The target is a DUF4359 domain-containing protein from Rhodothermus.

Target sequence: MRIGLVLLLTVAGVLYLYNPKPRAFEEYVRNRAAEHLQQELGSSAVGRAFADAGADLAAVLARKAARRDNYYLWSIYTVDPDGDDGEKDYWRFLGIGGQFFLIERPVR

Starting nanobody (both chains numbered sequentially): DVQLQESGGGLVQAGGSLRLSCAASGSIDSLFITGWWRQAPGKEREFVARIVGDDAIKLADSVKGRFTISIDSAENTLALQMNRLKPEDTAVYYCFAWDFALYWGQGTQVTVSS

Here is the predicted structure of the unmutated complex.
């Protein structure tokens, strides 16, 4: 009985501490883009072409694309680059335990 | 999935100009990274130019001052203006885009004769 409560509180504490913040999301986006391009083209070509693309992606996310909804043990990141009112035109990511998972993609 | 279709390739004499266009099936403004790669016969794909968002442009050193990349939101296209073309610019040019998934066009042939 007490062991189960200690485990629950420990898990909650860990999730609270590892609820990923916006900088972590920006880094995830940058790494995901780099991974996709490297798989297609090899790392040296991508390294030269995209050495500074991460900062530009972070700026785009900060200016117009990403919004964080913080639920204390996890967060939802919504990315909506064009803001169209008539279409489901956004991505949603679950941020939990220092990781990100795509949970909703645009209808296109 | 976003589909990309290139146009504007062809044969041109050295010193000439071509304008490539890339049409996107979805809104081009929803794509975080767009750009152009090229592949000459017997070589690996080579970076040409890319835009992050709508204004963060990078060009390969080999094409700086000669090529211009832009987005036309009204036409929903990505363009590559190629001026002062050289025979070493001969390649298949591919449009690419990224929005958490990676998309490629089928390629358009550009041939620059001496």
């Amino acid at each position: 009985m007490r062991i189960g409560l200690v485990l629950l509180l420990t898990v909650a504490g860990v999730l609270y501490l590892y609820n990923p913040k916006p900088r972590a999301f920006e880094e995830y986006v940058r790494n995901r883009a780099a991974e996709h391009l490297q798989q297609e083209l090899g790392s040296s070509a991508v390294g030269r072409a995209f050495a500074d693309a991460g900062a530009d992606l972070a700026a785009v996310l900060a200016r117009k694309a990403a919004r964080r909804d913080n639920y204390y043990l996890w967060s939802i990141y919504t990315v909506d680059p064009d803001g169209d009112d008539g279409e489901k035109d956004y991505w949603r990511f679950l941020g939990i335990g220092g990781q990100f998972f795509l949970i909703e993609r645009p209808v296109r | 999935d976003v589909q990309l279709q290139e146009s504007g390739g062809g044969l041109v004499q050295a010193g000439g100009s071509l304008r490539l266009s890339c049409a996107a099936s979805g809104s081009i403004d929803s794509l975080f990274i767009t750009g152009w790669w090229r592949q000459a016969p017997g070589k690996e794909r080579e970076f040409v130019a890319r835009i992050v968002g709508d204004d963060a442009i990078k060009l390969a050193d080999s094409v700086k001052g000669r090529f211009t990349i832009s987005i036309d939101s009204a036409e929903n296209t990505l363009a590559l203006q190629m001026n002062r073309l050289k025979p070493e610019d001969t390649a298949v040019y591919y449009c690419f885009a990224w929005d958490f998934a990676l998309y490629w066009g089928q390629g358009t042939q550009v041939t620059v004769s001496s």

All structures and binding effects here are computed predictions, not measurements.

## Mutant 1: Trp98Val

The binder's Trp98, in CDR3, lies against the target's helical residues Val29, Arg32, Ala33 and His36, and hydrogen-bonds to His36. With valine, predicted affinity is far lower than for the starting design, which remains the incumbent. The mutant cannot be placed reliably. Valine probably covers too little of the helix, and its side chain cannot hydrogen-bond.

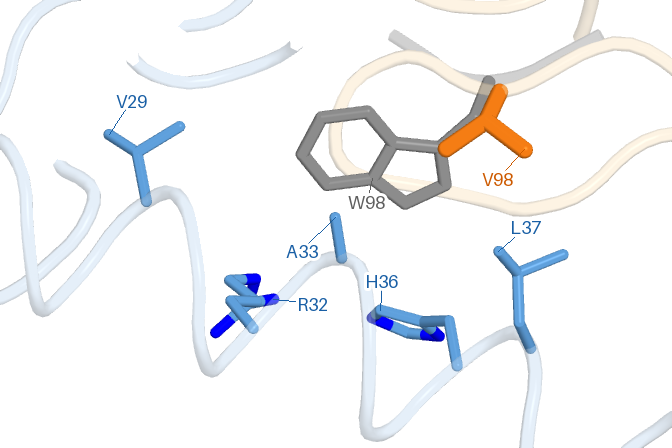
Trp98Val, with the old side chain gray, the new one orange, and target residues including Val29, Arg32 and His36 blue. Throughout, dashed lines are the polar contacts of just the one model drawn; the discussion ignores those that don't recur across predictions.

## Mutant 2: Phe32Glu

Phe32, in the binder's CDR1, rests on the target's Val79, Pro81 and Trp91. The swap gives much lower predicted affinity and no dependable binding mode. The likely problem is the cost of taking a carboxylate out of water and setting it against nonpolar side chains.

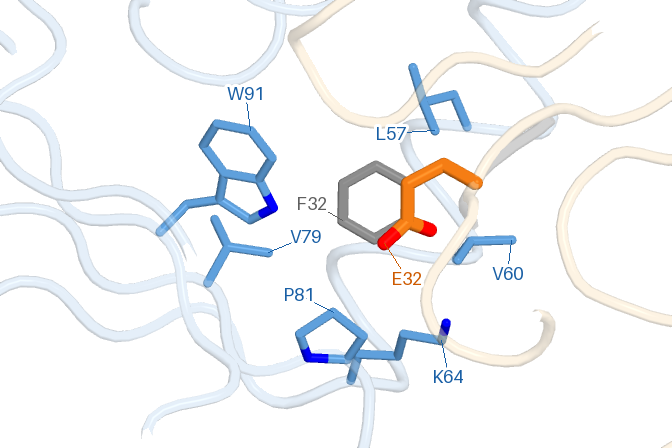
Phe32Glu near target Val79, Pro81 and Trp91.

## Mutant 3: Gly53Ala

Gly53, in the binder's CDR2, only grazes target Val60. Predicted affinity is about unchanged, so the incumbent stays. Alanine also just brushes Val60, while contacts elsewhere trade off: binder Ile33, for example, leaves target Phe50 for target Ala53. This peripheral position seems to have room for a methyl group but little use for it.

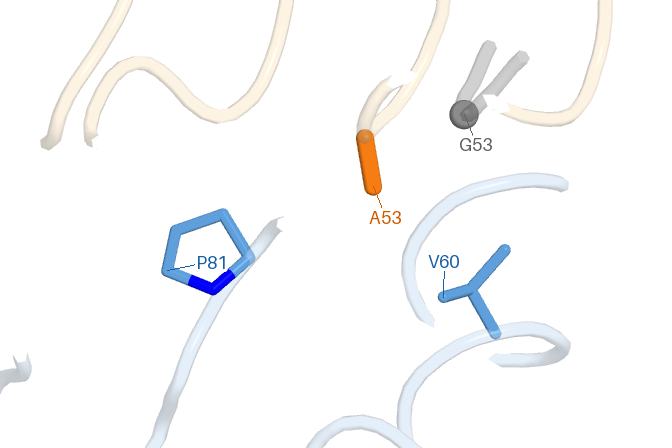
Gly53Ala with target Val60 and Pro81.

## Mutant 4: Asp99Ser/Ala101Gly

In CDR3, binder Asp99 leans on target Trp91, makes a backbone hydrogen bond with it and forms a salt bridge with target Arg108. Binder Ala101 skims target His36. Predicted affinity is higher, and this mutant becomes the incumbent.

Ser99 still touches Trp91 but loses both polar interactions, and Gly101 remains marginal. Elsewhere, binder Arg50 gains a hydrogen bond to the backbone of target Ala49, binder Trp104 gains one to target Glu40, and binder Phe32 reaches target Leu57, while a few packing contacts go. The smaller residues may let the loop settle better, but neither swap can be credited alone.

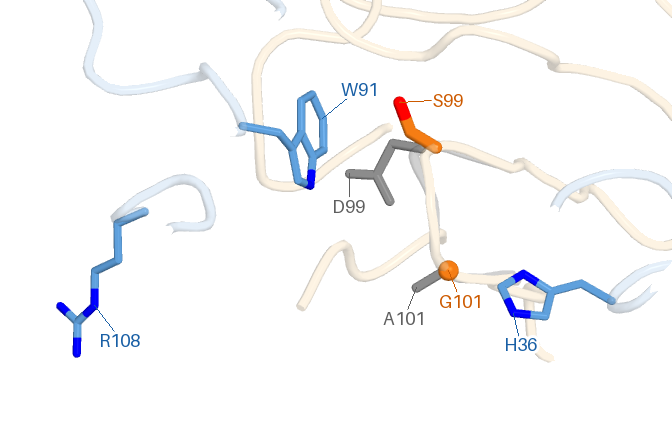
Asp99Ser/Ala101Gly beside target His36, Trp91 and Arg108.

## Mutant 5: Phe100Asp

The binder's Phe100, in CDR3, sits among Val29 on a target helix and Val79, Trp91 and Phe93 on the strands. Aspartate leaves predicted affinity far lower than the incumbent's, with the placement uncertain. A short, charged side chain presumably neither fills this hydrophobic pocket nor finds a partner in it.

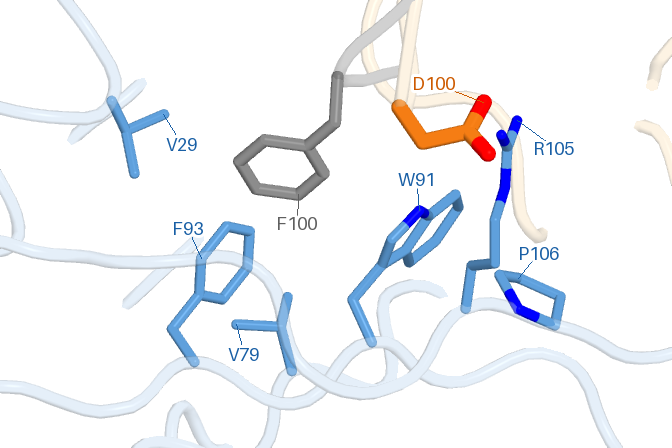
Phe100Asp overlaid on the incumbent's pose, with target Val29, Val79, Trp91 and Phe93.

## Mutant 6: Arg50Asn/Phe100Tyr

Binder Arg50, in CDR2, lies against target Phe50, forms a salt bridge with target Asp52 and hydrogen-bonds to the backbone of target Ala49. Binder Phe100 occupies the pocket lined by target Val29, Val79, Trp91 and Phe93. Together the swaps bring much lower predicted affinity, and no trustworthy pose emerges. Asparagine lacks arginine's reach and charge, while tyrosine adds a hydroxyl in nonpolar surroundings, so either could be responsible.

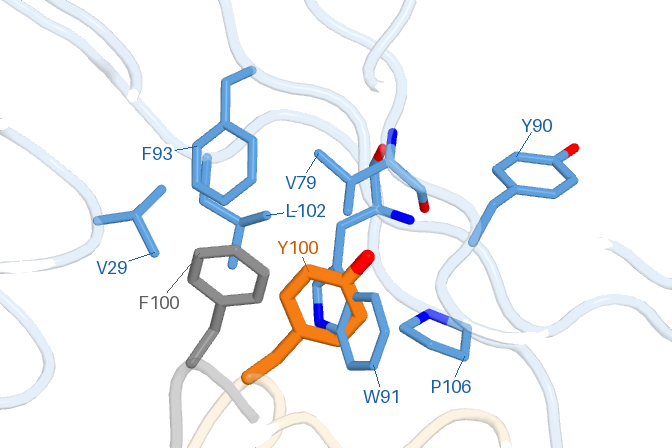
The Phe100Tyr swap overlaid on the incumbent's pose, near target Val29, Val79, Trp91 and Phe93.

## Mutant 7: Val52Glu

The binder's Val52, in CDR2, nestles against helical Ala53, Asp56 and Leu57 on the target. Predicted affinity is far lower with glutamate, and the model finds no convincing complex. The swap probably both spoils a hydrophobic contact and puts a negative charge beside Asp56.

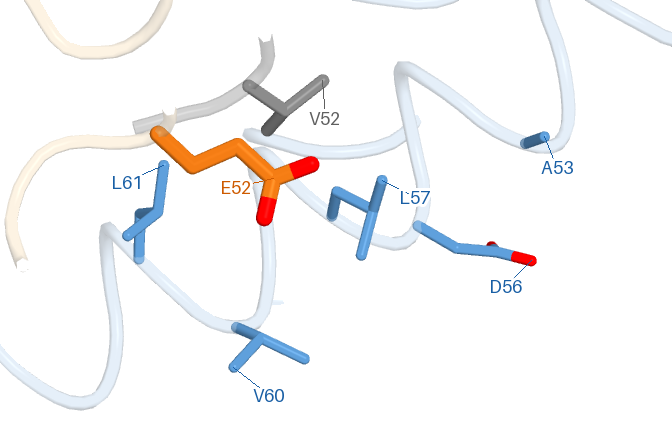
Val52Glu by target Ala53, Asp56 and Leu57.

## Mutant 8: Phe100Ser

This swap replaces the binder ring that bridges target Val29, Val79, Trp91 and Phe93. The result is much lower predicted affinity. Ser100 makes no consistent contact, the pose shifts, and binder Phe32 loses target Leu61, Val79 and Pro81. Since serine is neutral, charge is unlikely to be the whole problem at position 100; the missing nonpolar bulk seems to matter too.

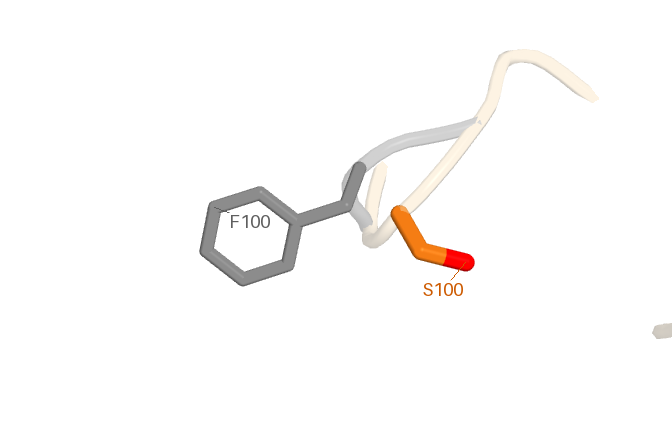
Phe100Ser, with the incumbent overlaid on the mutant's pose and no target residue near enough to draw.

## Mutant 9: Ser27Lys/Trp98Gln

Binder Ser27, in CDR1, has only a glancing contact with target Asp82. Binder Trp98 covers target Val29, Arg32, Ala33 and His36, with a hydrogen bond to the histidine. For the pair, predicted affinity is far lower and the binding mode unresolved. Glutamine can hydrogen-bond but lacks the broad indole face, making it the likelier cause, though the lysine's effect is not separated out.

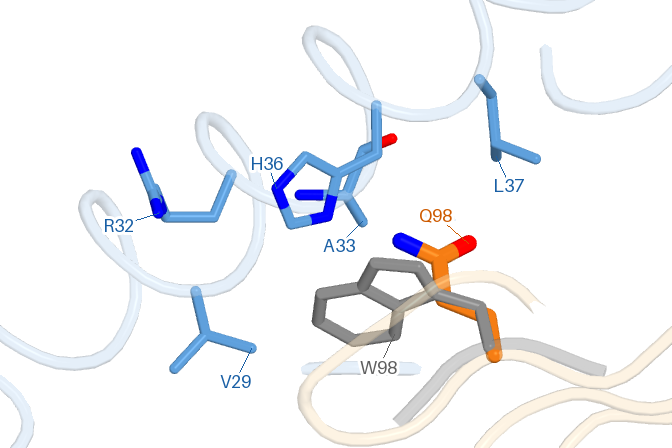
The Trp98Gln swap overlaid on the incumbent's pose, with target Val29, Arg32, Ala33 and His36.

## Mutant 10: Trp98Ile

Here isoleucine alone replaces the binder tryptophan lying along target Val29, Arg32, Ala33 and His36. Predicted affinity is much lower, again without a reliable pose. Taken with valine, this suggests that hydrophobicity is insufficient and that the site needs the flat ring, its hydrogen bond to His36, or both.

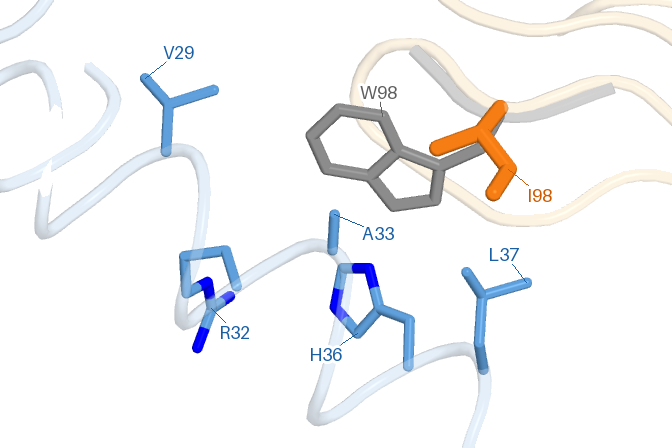
Trp98Ile overlaid on the incumbent's pose, beside target Val29, Arg32, Ala33 and His36.

## Mutant 11: Phe100His

Histidine takes over from the binder phenylalanine held between target Val29, Val79, Trp91 and Phe93. It yields far lower predicted affinity. The nanobody adopts a different pose, in which His100 has no lasting contact with the target. Imidazole is aromatic, but probably too small and polar for the pocket.

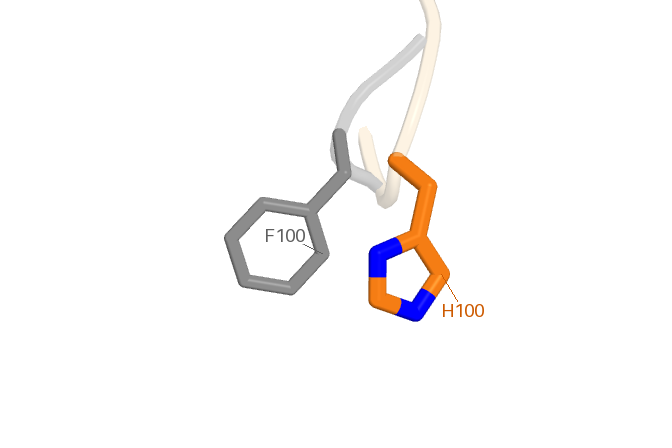
Phe100His, with the incumbent overlaid on the mutant's pose and no target residue within drawing range.

## Mutant 12: Leu102Ile

The binder's Leu102, in CDR3, touches Leu37 and Glu40 on a target helix. Isoleucine gives higher predicted affinity and is carried forward in the new incumbent.

Ile102 keeps both contacts and adds target His36. Nearby, binder Phe96 picks up target Leu37 and Leu41 and gives up target Phe50, while binder Ile33 loses target Leu57. The two isomers are similarly hydrophobic, so the benefit probably comes from shape, with branching nearer the backbone fitting this helix better.

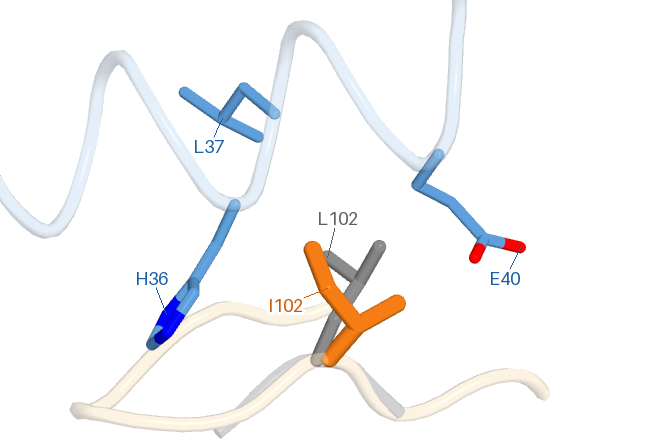
Leu102Ile against target His36, Leu37 and Glu40.

## Mutant 13: Phe100Tyr

This time the only change is a hydroxyl on the binder ring that contacts target Val29, Val79, Trp91 and Phe93. Against the incumbent, predicted affinity is far lower. The pose changes and Tyr100 holds no stable contact, suggesting that the pocket lacks room or a partner for the hydroxyl. Tyrosine could therefore account for mutant 6, leaving the effect of Arg50Asn unknown.

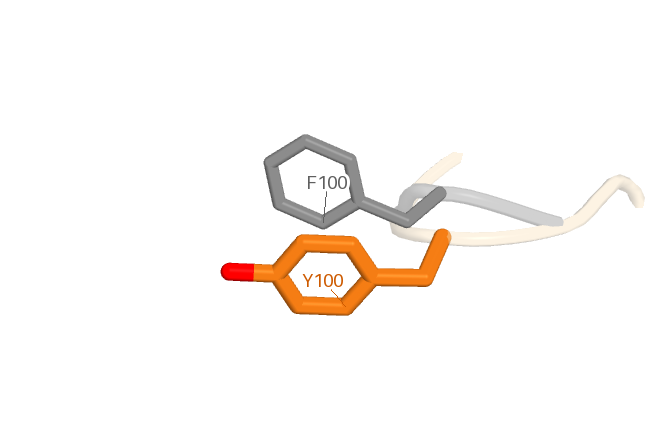
Phe100Tyr, with the incumbent overlaid on the mutant's pose and no target residue close enough to show.

## Mutant 14: Ser30Met

Binder Ser30, in CDR1, lightly touches target Pro81, Asp89 and Trp91. There is no real change in predicted affinity, and serine stays. Met30 makes fuller contact with all three and also reaches target Tyr90. Those additions bring no evident benefit, perhaps because holding a flexible side chain still offsets them.

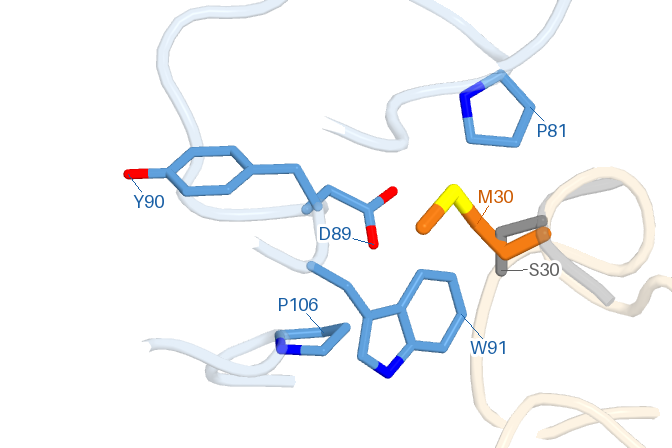
Ser30Met near target Pro81, Asp89, Tyr90 and Trp91.

## Mutant 15: Arg50Gly/Phe100Ile

Binder Arg50 engages the target's Ala49 backbone, Phe50 and Asp52, and binder Phe100 fills the space between target Val29, Val79, Trp91 and Phe93. Much lower predicted affinity follows, with no credible placement. Glycine removes the arginine side chain entirely, and isoleucine, though nonpolar, is smaller than the ring and differently shaped. Their contributions cannot be separated.

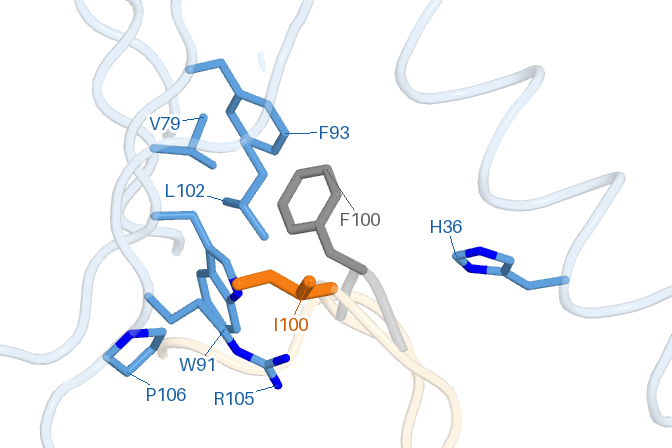
The Phe100Ile swap overlaid on the incumbent's pose, with target Val79, Trp91 and Phe93.

## Mutant 16: Phe96Leu/Ile102Asn

These binder CDR3 residues share a target helix: Phe96 contacts Leu37 and Leu41, and Ile102 contacts His36, Leu37 and Glu40. Predicted affinity is lower, so neither swap is kept.

Leu96 touches target Leu41 and Phe50, while Asn102 retains His36 and Glu40 and hydrogen-bonds to the His36 backbone. Neither now reaches Leu37, and that lost hydrophobic cover may outweigh the new bond. Binder Asp29 also comes close to the like-charged target Asp89. Neither swap can be blamed individually.

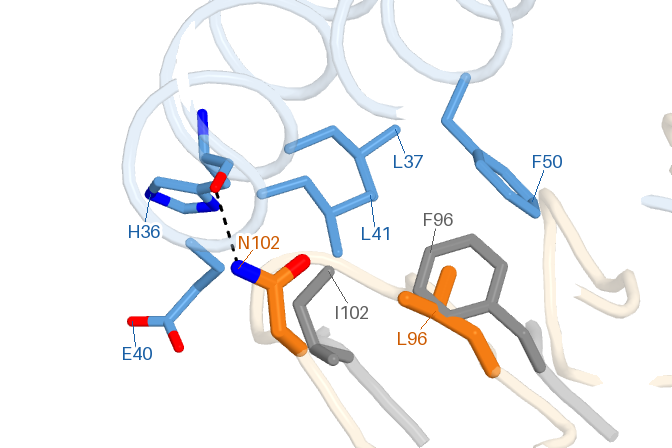
Phe96Leu/Ile102Asn with target His36, Leu37, Glu40, Leu41 and Phe50.

## Mutant 17: Phe32Leu

In the incumbent, binder Phe32 contacts target Leu57, Leu61, Val79 and Pro81. With leucine, predicted affinity is higher, making this the new incumbent. Leu32 keeps all but Leu61, and a salt bridge between binder Asp1 and target Arg105 disappears, so the contacts do not explain the gain. Alongside Phe32Glu, the result suggests that this patch wants a nonpolar side chain but does not need a ring.

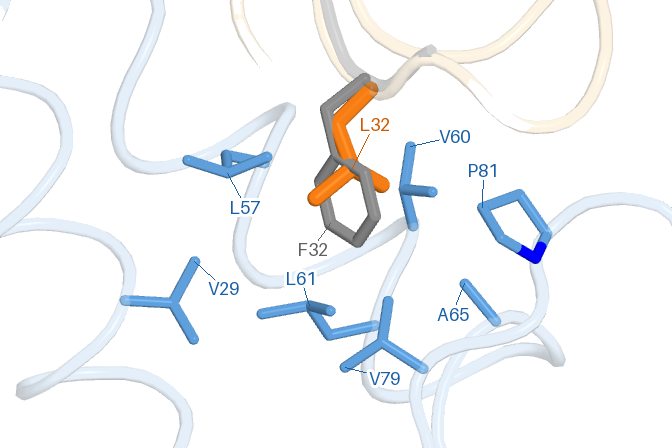
Phe32Leu among target Leu57, Leu61, Val79 and Pro81.

## The resulting design

The best design overall carries Phe32Leu/Asp99Ser/Ala101Gly/Leu102Ile. Its predicted affinity is far higher than the starting nanobody's, and its interface is modelled with confidence.

Final sequence: DVQLQESGGGLVQAGGSLRLSCAASGSIDSLLITGWWRQAPGKEREFVARIVGDDAIKLADSVKGRFTISIDSAENTLALQMNRLKPEDTAVYYCFAWSFGIYWGQGTQVTVSS

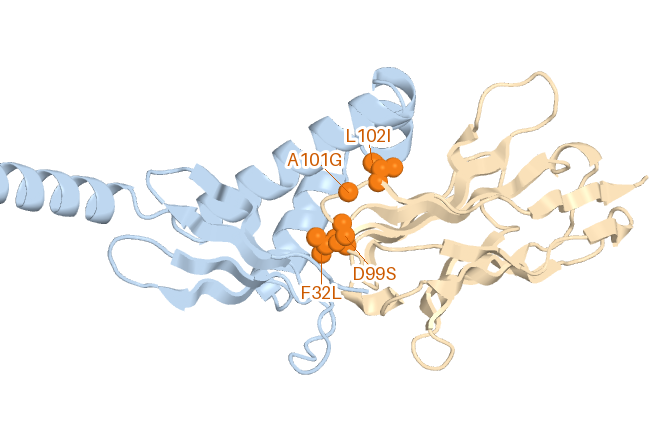
The final complex, with the target pale blue, the binder pale orange and side chains that differ from the start as orange spheres.

## What this target wants

The predictions favor two aromatic anchors in the binder's CDR3: Trp98 along the target helix from Val29 to His36, and Phe100 in the pocket formed by target Val29, Val79, Trp91 and Phe93. Every mutant that replaces either has far lower predicted affinity, even with a substitute as close as tyrosine at 100.

Around them, the predictions favor medium-sized nonpolar side chains: binder Leu32 against target Leu57, Val79 and Pro81, binder Val52 against target Ala53 and Leu57, and binder Ile102 beside Phe96, both covering target Leu37. Binder Ser99 and Gly101 are favored as a pair, despite giving up a salt bridge. Binder Arg50 makes plausible polar contacts with target Ala49 and Asp52, but is never tested alone.

The predictions argue against acidic residues at binder positions 32, 52 and 100, and against shrinking either anchor. Extra bulk at binder positions 30 and 53 appears tolerated but brings no predicted gain.